# Mutating an antibody Fv against ribosomal protein uL29

The target was large ribosomal subunit protein uL29 from Oenococcus oeni.

Target sequence: MKASEIKGLSRDDLLKREKDAKEELFNLRFQQAAGQLENTARLSTVKKDIARIKTELWAQEIAAEKAKA

Starting Fv, with heavy chain (HC) and light chain (LC) each numbered sequentially: VH: QVQLVESGGGVVRPGRSLRLSCAASGFTFSIFNMNWVRQAPGKGLEWVAYIDYDGDKKYYRDSVKGRFTISRDDSKNTLYLQMNSLRTEDTAVYYCARSNYVMIGDDEHYGFLGVWGLGTTVTVSS VL: DIVMTQSPLSLSVTPGEPASISCRSSQSLLYSNGNFLLDWYLQKPGHSPQLLIYLASNRDSGVPDRFSGSGSGTEYTLKISRVEAEDVGVYYCMQNYSSPSTFGQGTKLEIK

Co-folded model of the target and the binder:
Amino acid sequence: MKASEIKGLSRDDLLKREKDAKEELFNLRFQQAAGQLENTARLSTVKKDIARIKTELWAQEIAAEKAKA
Amino acid sequence: QVQLVESGGGVVRPGRSLRLSCAASGFTFSIFNMNWVRQAPGKGLEWVAYIDYDGDKKYYRDSVKGRFTISRDDSKNTLYLQMNSLRTEDTAVYYCARSNYVMIGDDEHYGFLGVWGLGTTVTVSS
Amino acid sequence: DIVMTQSPLSLSVTPGEPASISCRSSQSLLYSNGNFLLDWYLQKPGHSPQLLIYLASNRDSGVPDRFSGSGSGTEYTLKISRVEAEDVGVYYCMQNYSSPSTFGQGTKLEIK
Repeated sequence: MKASEIKGLSRDDLLKREKDAKEELFNLRFQQAAGQLENTARLSTVKKDIARIKTELWAQEIAAEKAKA
Repeated sequence: QVQLVESGGGVVRPGRSLRLSCAASGFTFSIFNMNWVRQAPGKGLEWVAYIDYDGDKKYYRDSVKGRFTISRDDSKNTLYLQMNSLRTEDTAVYYCARSNYVMIGDDEHYGFLGVWGLGTTVTVSS
Repeated sequence: DIVMTQSPLSLSVTPGEPASISCRSSQSLLYSNGNFLLDWYLQKPGHSPQLLIYLASNRDSGVPDRFSGSGSGTEYTLKISRVEAEDVGVYYCMQNYSSPSTFGQGTKLEIK
């Protein structure tokens, strides 16, 4: 998921994407612990996606705070 | 406007318990990590505890581990600090503080205390 | 725990003159990405603390440009190019390199 694809998403869309990504991360970590994970690059990609979604969530909230000032 | 207001402070004897609350308004509480910081009378600042926004990571300073519990209720926009087995050295003004963030790598964030509450006073002893 | 040591602990400055506050950490605060994980806070008399500087050198929104932060490794400095009356208070450095986060002892700034 590219950073440009995240920018401009609604807060509700970002929260849903974060939830979905966290569920995928949990499942990937479970598969890794069980010795069944075949796509280890996906683990890294999902972690980066979560971080980028969080960044956008916080950026949108801080921008809204400034606009109210 | 963004605001944090603490309550629940008071005067208690050693060994007793208090529960602090921090009411958040003017921002989406459920997406921010939160902290407690305290300041003993005439002394400097001391970080106490941290909770992430989904509540699964909690960190404490060593002197309060096992006695204090940080928690949150996102439906009430409220942060809590349950303080058990209070000691005289816990006497302080307690602040809640919201972490603000910047990205410092592909998958890492750095947090700093960007919004502070008004404080509530806890006095243990006398 | 990382010990943060500030100097001086008290500073009296003539209005319009510069001020400099040092913060030393017991270990390096350099993170793998090249950032220094050190922040500065001001507590004005009778008020809650407020953020001034994050990551050693970045001013928070609304902080006047007469405040600047610098440093590396174990030594950090907050400078005020021209002290104003509103700058009175206690300044704290804080590390967020490792848990527990720790503050310096504070530096009280007063106007002569």

All structures and binding effects here were computed, reflecting a prediction model's assessment of the interface rather than any measurement.

## Step 1: HC Thr28His and Ser99Asn

HC Thr28His in CDR-H1 was paired with Ser99Asn in CDR-H3. The starting Fv had no reliable placement on the target, so neither original residue had assignable contacts. The pair was predicted to improve binding, and this variant became the working design.

HC His28 lay against target Arg11 and Glu61, hydrogen bonding to the glutamate through both backbone and side chain. HC Asn99 made no consistent contact. That pointed toward the histidine, but the two effects could not be separated.

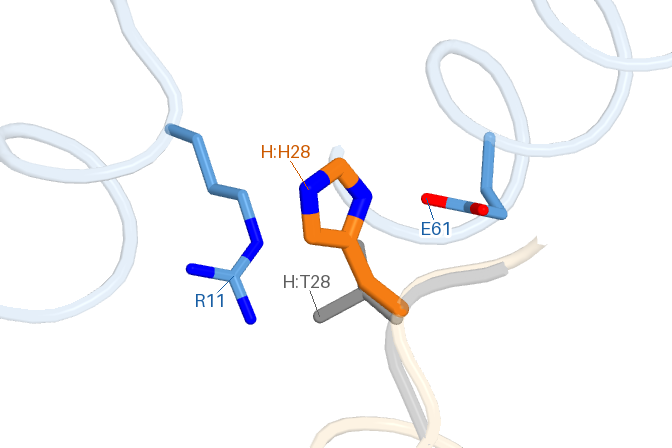
HC Thr28His, with the old side chain in gray, the new one in orange, and target Arg11 and Glu61 in blue. The close-ups each come from a single predicted structure, whose polar contacts are dashed; the text goes by what most predictions agree on, which may be fewer bonds.

## Step 2: HC Ile31Thr

HC Ile31Thr changed a CDR-H1 residue that nestled against target Leu57 and Trp58 and made a backbone hydrogen bond to the latter. Predicted binding was sharply reduced, and the Fv could no longer be placed reliably. The smaller, more polar threonine probably covered this hydrophobic patch poorly.

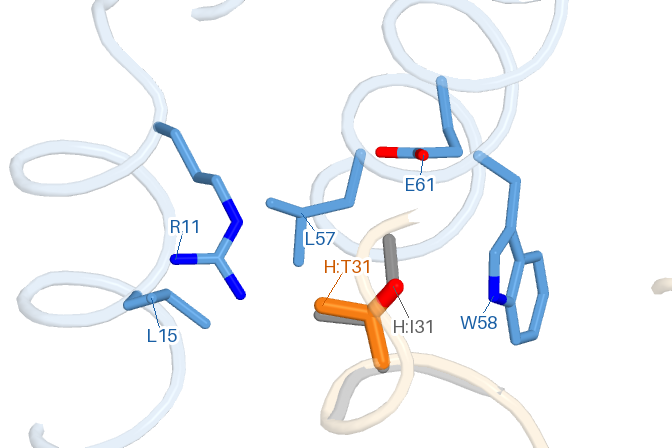
HC Ile31Thr overlaid on the earlier pose, near target Leu57 and Trp58.

## Step 3: HC Phe32Asn

Next door, HC Phe32Asn removed a ring resting on target Trp58 and Glu61. This was computed to be highly unfavorable. No dependable pose remained, perhaps because a short amide could not replace aromatic packing against the tryptophan.

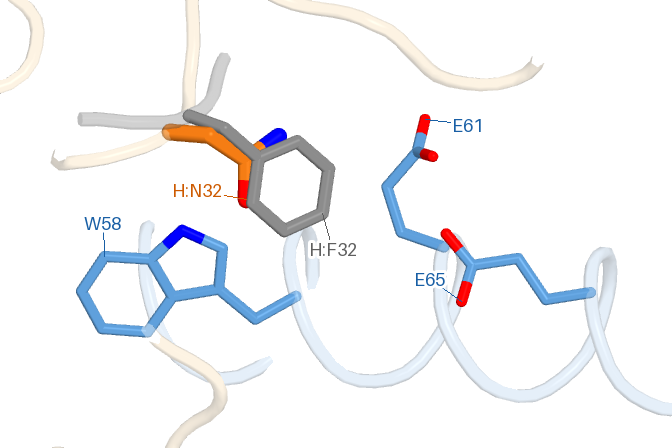
HC Phe32Asn with target Trp58, Glu61 and Glu65.

## Step 4: HC His109Ile

In CDR-H3, HC His109Ile replaced a residue that touched target Ala51, Lys54 and Trp58 and hydrogen bonded to Thr55 and the Ala51 backbone. The modelled interaction got much weaker, leaving the pose uncertain. Isoleucine's side chain cannot form hydrogen bonds, which likely contributed.

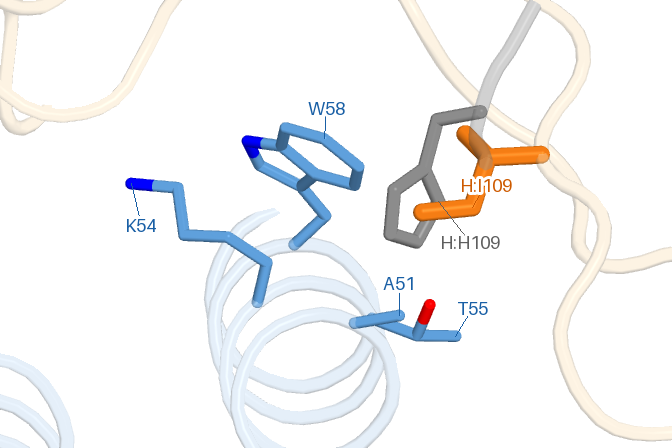
HC His109Ile with target Ala51, Lys54, Thr55 and Trp58.

## Step 5: HC Tyr101His

HC Tyr101His exchanged a CDR-H3 ring lying against target Trp58. The mutation was predicted to stabilize the complex and joined the working design.

Histidine kept the Trp58 contact, while HC His28 gained a hydrogen bond to target Arg11. The smaller ring may have let the loops settle differently, though the contacts at position 101 did not themselves explain the gain.

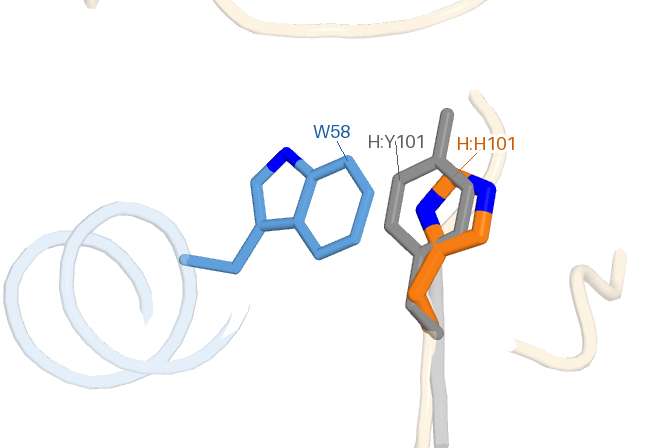
HC Tyr101His beside target Trp58.

## Step 6: HC Tyr53Leu

In CDR-H2, HC Tyr53Leu removed a tyrosine that leaned on target Glu18 and Lys54 and hydrogen bonded to Glu18. It was predicted to impair binding severely, and no convincing pose emerged. A purely hydrocarbon side chain was presumably a poor partner for these charged residues.

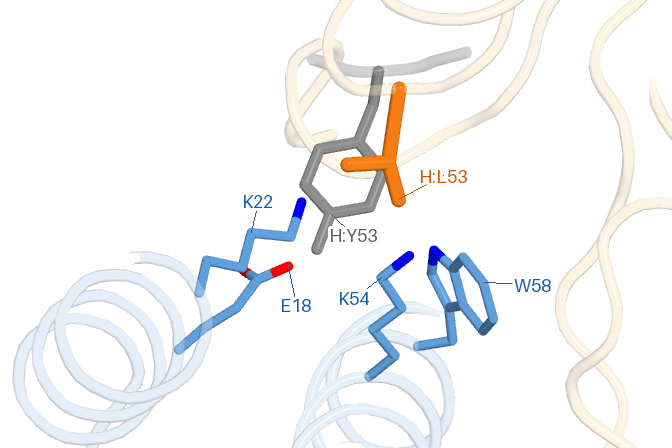
HC Tyr53Leu overlaid on the earlier pose, near target Glu18, Lys22 and Lys54.

## Step 7: HC Arg98Lys and His101Met

Two CDR-H3 mutations came together: HC Arg98Lys, at a salt bridge to target Glu65, and HC His101Met, at a contact with target Trp58. The combination was computed to be strongly unfavorable. The complex lost its defined arrangement, and this step alone could not apportion the blame.

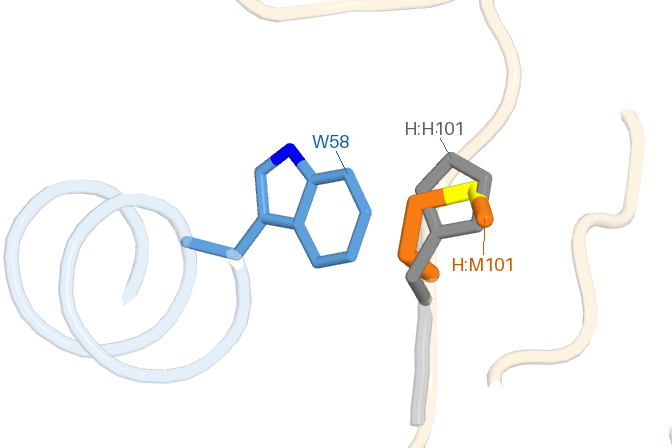
HC His101Met beside target Trp58.

## Step 8: HC Arg98Lys

HC Arg98Lys was then made alone, again changing the partner of target Glu65. Predicted binding fell steeply, with no trustworthy pose, so this mutation could have sufficed for the previous result. Since lysine kept the charge, arginine's reach or its broad, hydrogen-bonding guanidinium group probably mattered.

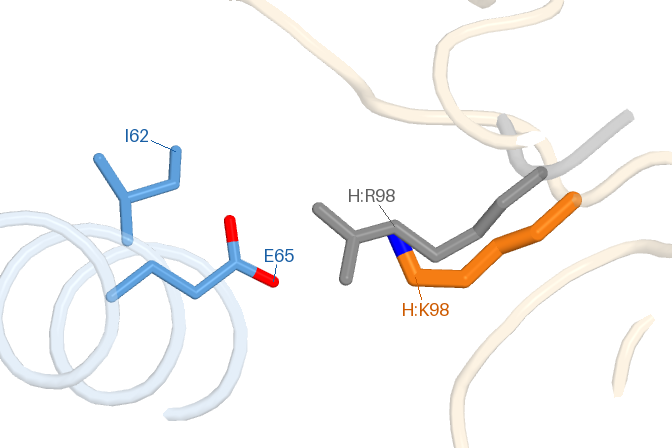
HC Arg98Lys with target Ile62 and Glu65.

## Step 9: HC Tyr53Asp

HC Tyr53Asp revisited the tyrosine contacting target Glu18 and Lys54. The modelled interaction got stronger, and the mutation was carried into the working design.

The aspartate formed a salt bridge with Lys54, apparently outweighing its proximity to the negatively charged Glu18. Taken with the leucine result, this suggested that the site needed a polar partner more than a ring.

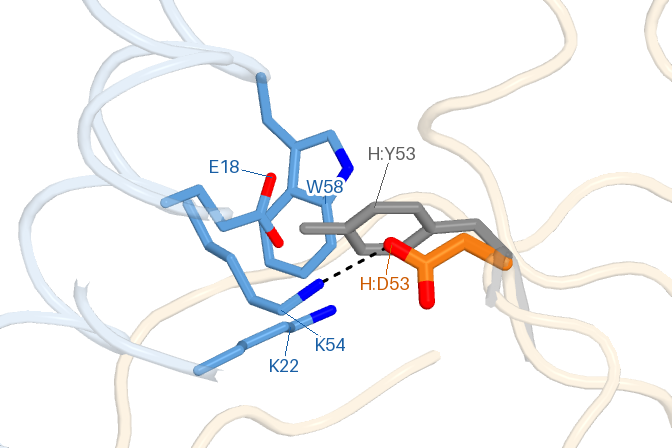
HC Tyr53Asp with target Glu18, Lys22 and Lys54.

## Step 10: HC Ile31Phe

HC Ile31Phe enlarged the side chain sitting against target Leu57 and Trp58. It was predicted to destabilize the complex greatly, and the Fv's placement became unreliable. Because threonine had also fared badly, the patch seemed to select for both hydrophobicity and size.

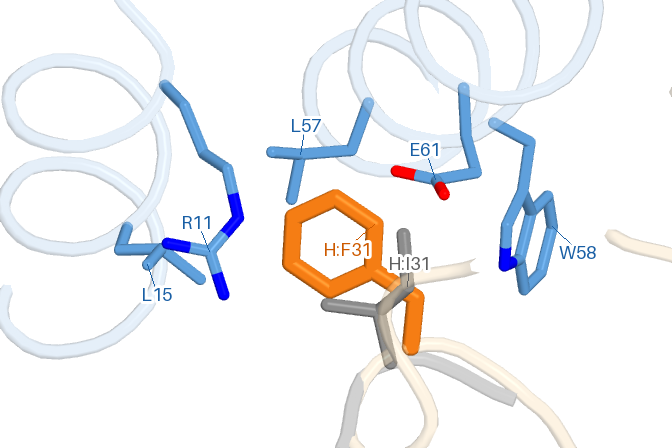
HC Ile31Phe overlaid on the earlier pose, near target Leu15, Leu57 and Trp58.

## Step 11: HC His28Trp and His109Phe

HC His28Trp and His109Phe replaced two histidines, the first engaging target Arg11 and Glu61, the second Ala51, Thr55 and Trp58. Together they greatly reduced predicted binding.

HC Trp28 additionally reached target Leu15 and Leu57 but lost the side-chain hydrogen bond to Glu61. HC Phe109 touched target Ala51, Lys54 and Trp58 without hydrogen bonding, and HC Phe27 lost contact with Glu61. Extra packing apparently did not repay the lost polar bonds, though neither mutation was tested alone.

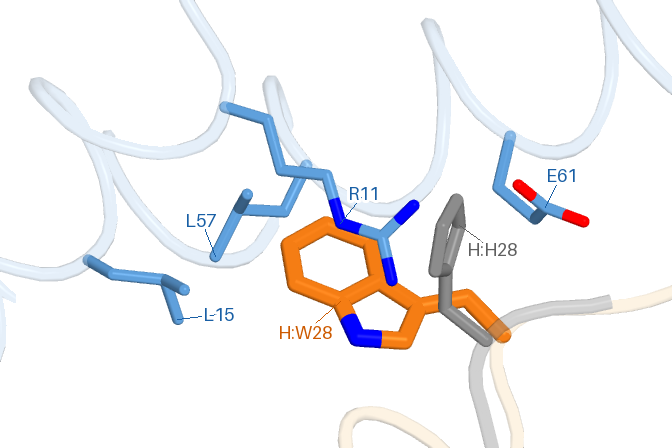
HC His28Trp with target Arg11, Leu15, Leu57 and Glu61.

## Step 12: HC Ser30Thr and Asp106Leu

HC Ser30Thr altered a CDR-H1 residue that only grazed target Arg11, while HC Asp106Leu altered a CDR-H3 residue salt-bridged to target Lys48. The pair was predicted to impair binding. Neither new side chain held a steady contact, and the missing salt bridge was the likelier, though unproven, cause.

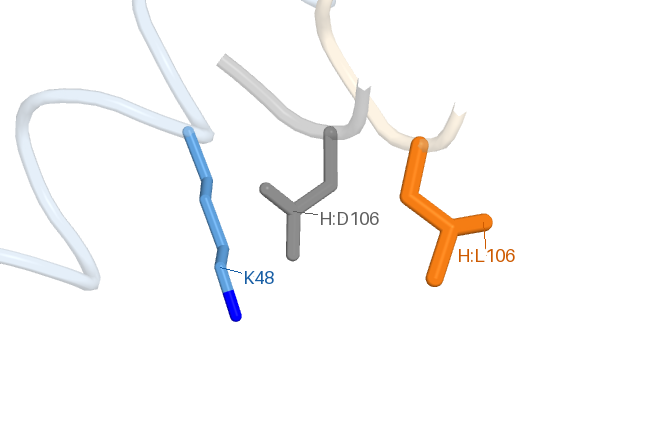
HC Asp106Leu with target Lys48.

## Step 13: HC Phe32Asn and His109Val

HC Phe32Asn and His109Val changed two neighbors of target Trp58, which also contacted target Glu61 and the Ala51–Thr55 pair, respectively. The modelled interaction became far weaker.

HC Asn32 hydrogen bonded to Glu61, HC Val109 retained only Trp58, and HC Ile31 no longer packed against that tryptophan. The cluster around Trp58 had probably loosened, consistent with earlier losses at both positions.

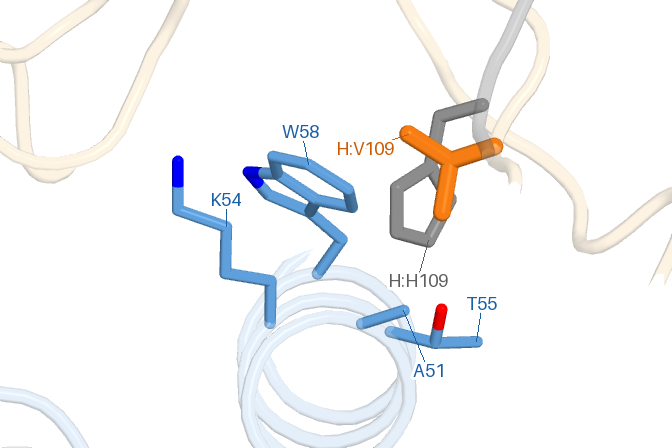
HC His109Val with target Ala51, Lys54, Thr55 and Trp58.

## Step 14: HC Asn33Asp

HC Asn33Asp put a charge on a CDR-H1 position with no persistent target contact. The change was computed to be unfavorable. Aspartate made no lasting contact either, so direct interactions offered no explanation.

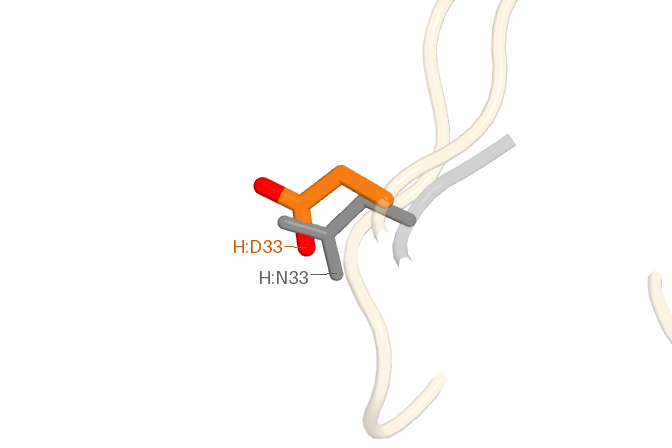
HC Asn33Asp, with no target residue close enough to draw.

## Step 15: HC Asp53Leu and Glu108Arg

HC Asp53Leu removed the salt-bridge partner of target Lys54, and HC Glu108Arg reversed a CDR-H3 charge that just brushed target Ala51. Predicted binding dropped heavily, and no clear pose survived. Leucine had already been costly at position 53, and arginine may have been repelled by nearby target lysines, but its share was unknown.

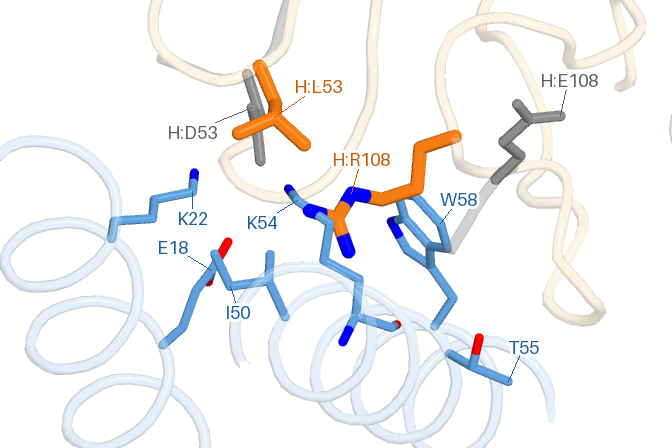
HC Asp53Leu and Glu108Arg overlaid on the earlier pose, near target Glu18, Ile50 and Lys54.

## Step 16: HC Asn100Arg

HC Asn100Arg lengthened a CDR-H3 residue in marginal contact with target Ile62. It was predicted to destabilize the complex substantially. The arginine ended up near target Lys66, suggesting repulsion between the positive charges.

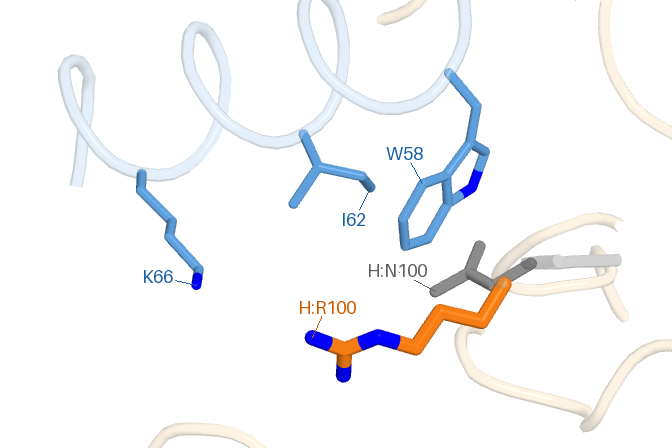
HC Asn100Arg with target Trp58, Ile62 and Lys66.

## Step 17: HC Asp106Gly

HC Asp106Gly deleted the side chain that lay along target Lys48 and paired with its charge. This was computed to be very unfavorable, with no secure placement of the Fv. The loss exceeded that of the leucine-containing variant, so glycine may have loosened the loop as well as removing the salt bridge.

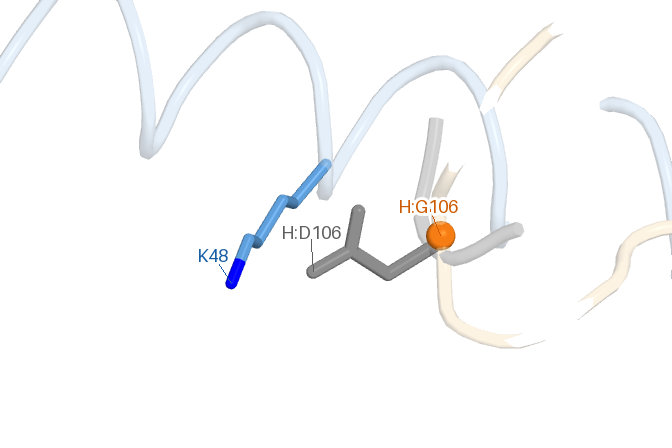
HC Asp106Gly with target Lys48.

## Step 18: HC His109Asn

HC His109Asn substituted an amide for the ring contacting target Ala51, Thr55 and Trp58. Predicted binding was reduced.

Asparagine preserved the hydrogen bonds and the Trp58 contact, plausibly why it cost less than isoleucine. However, it no longer packed against Ala51, HC Met103 shifted from Ala51 to Thr55, and HC Asp106 lost its hold on target Lys48. Histidine's shape may therefore have helped position the loop.

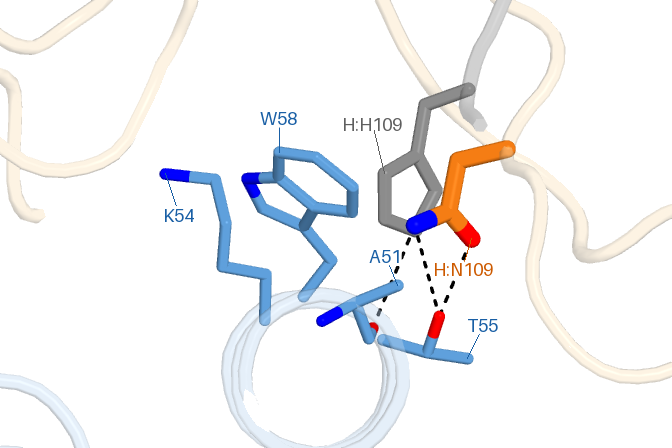
HC His109Asn with target Ala51, Lys54, Thr55 and Trp58.

## The final design

The best design came from step 9 and carried HC Thr28His, Tyr53Asp, Ser99Asn and Tyr101His, with the LC unchanged. Its predicted binding was much improved over the start, although confidence in the interface was only moderate.

Final sequence: VH: QVQLVESGGGVVRPGRSLRLSCAASGFHFSIFNMNWVRQAPGKGLEWVAYIDDDGDKKYYRDSVKGRFTISRDDSKNTLYLQMNSLRTEDTAVYYCARNNHVMIGDDEHYGFLGVWGLGTTVTVSS VL: DIVMTQSPLSLSVTPGEPASISCRSSQSLLYSNGNFLLDWYLQKPGHSPQLLIYLASNRDSGVPDRFSGSGSGTEYTLKISRVEAEDVGVYYCMQNYSSPSTFGQGTKLEIK

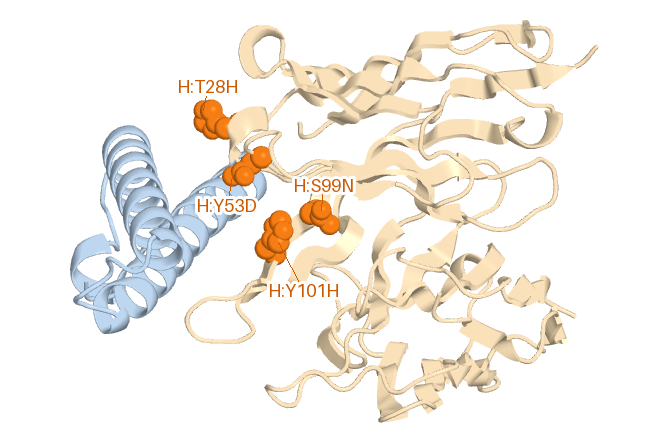
The final complex, with the target in pale blue, the Fv in pale orange and the mutated side chains as orange spheres.

## What this target wants from a binder

The predictions favored an HC-dominated interface on the target's helices, centered on Trp58. Around that tryptophan they preferred a medium-sized aliphatic residue at HC Ile31, an aromatic ring at HC Phe32, and histidine over tyrosine at HC 101. Histidine also combined packing with hydrogen bonding at HC 28, facing target Arg11 and Glu61, and at HC 109, facing Ala51 and Thr55.

Complementary charges surrounded this core. HC Asp53, Asp54 and Asp106 paired with target Lys54, Lys22 and Lys48, respectively, and HC Arg98 met target Glu65, where lysine was no substitute.

The predictions argued against trading polar contacts for hydrophobic ones at HC 53 or 109, resizing HC Ile31, removing the HC Phe32 ring, placing glycine at HC 106, or putting a positive charge near target Lys66. They also favored keeping HC Asn33, even though it made no steady contact with the target.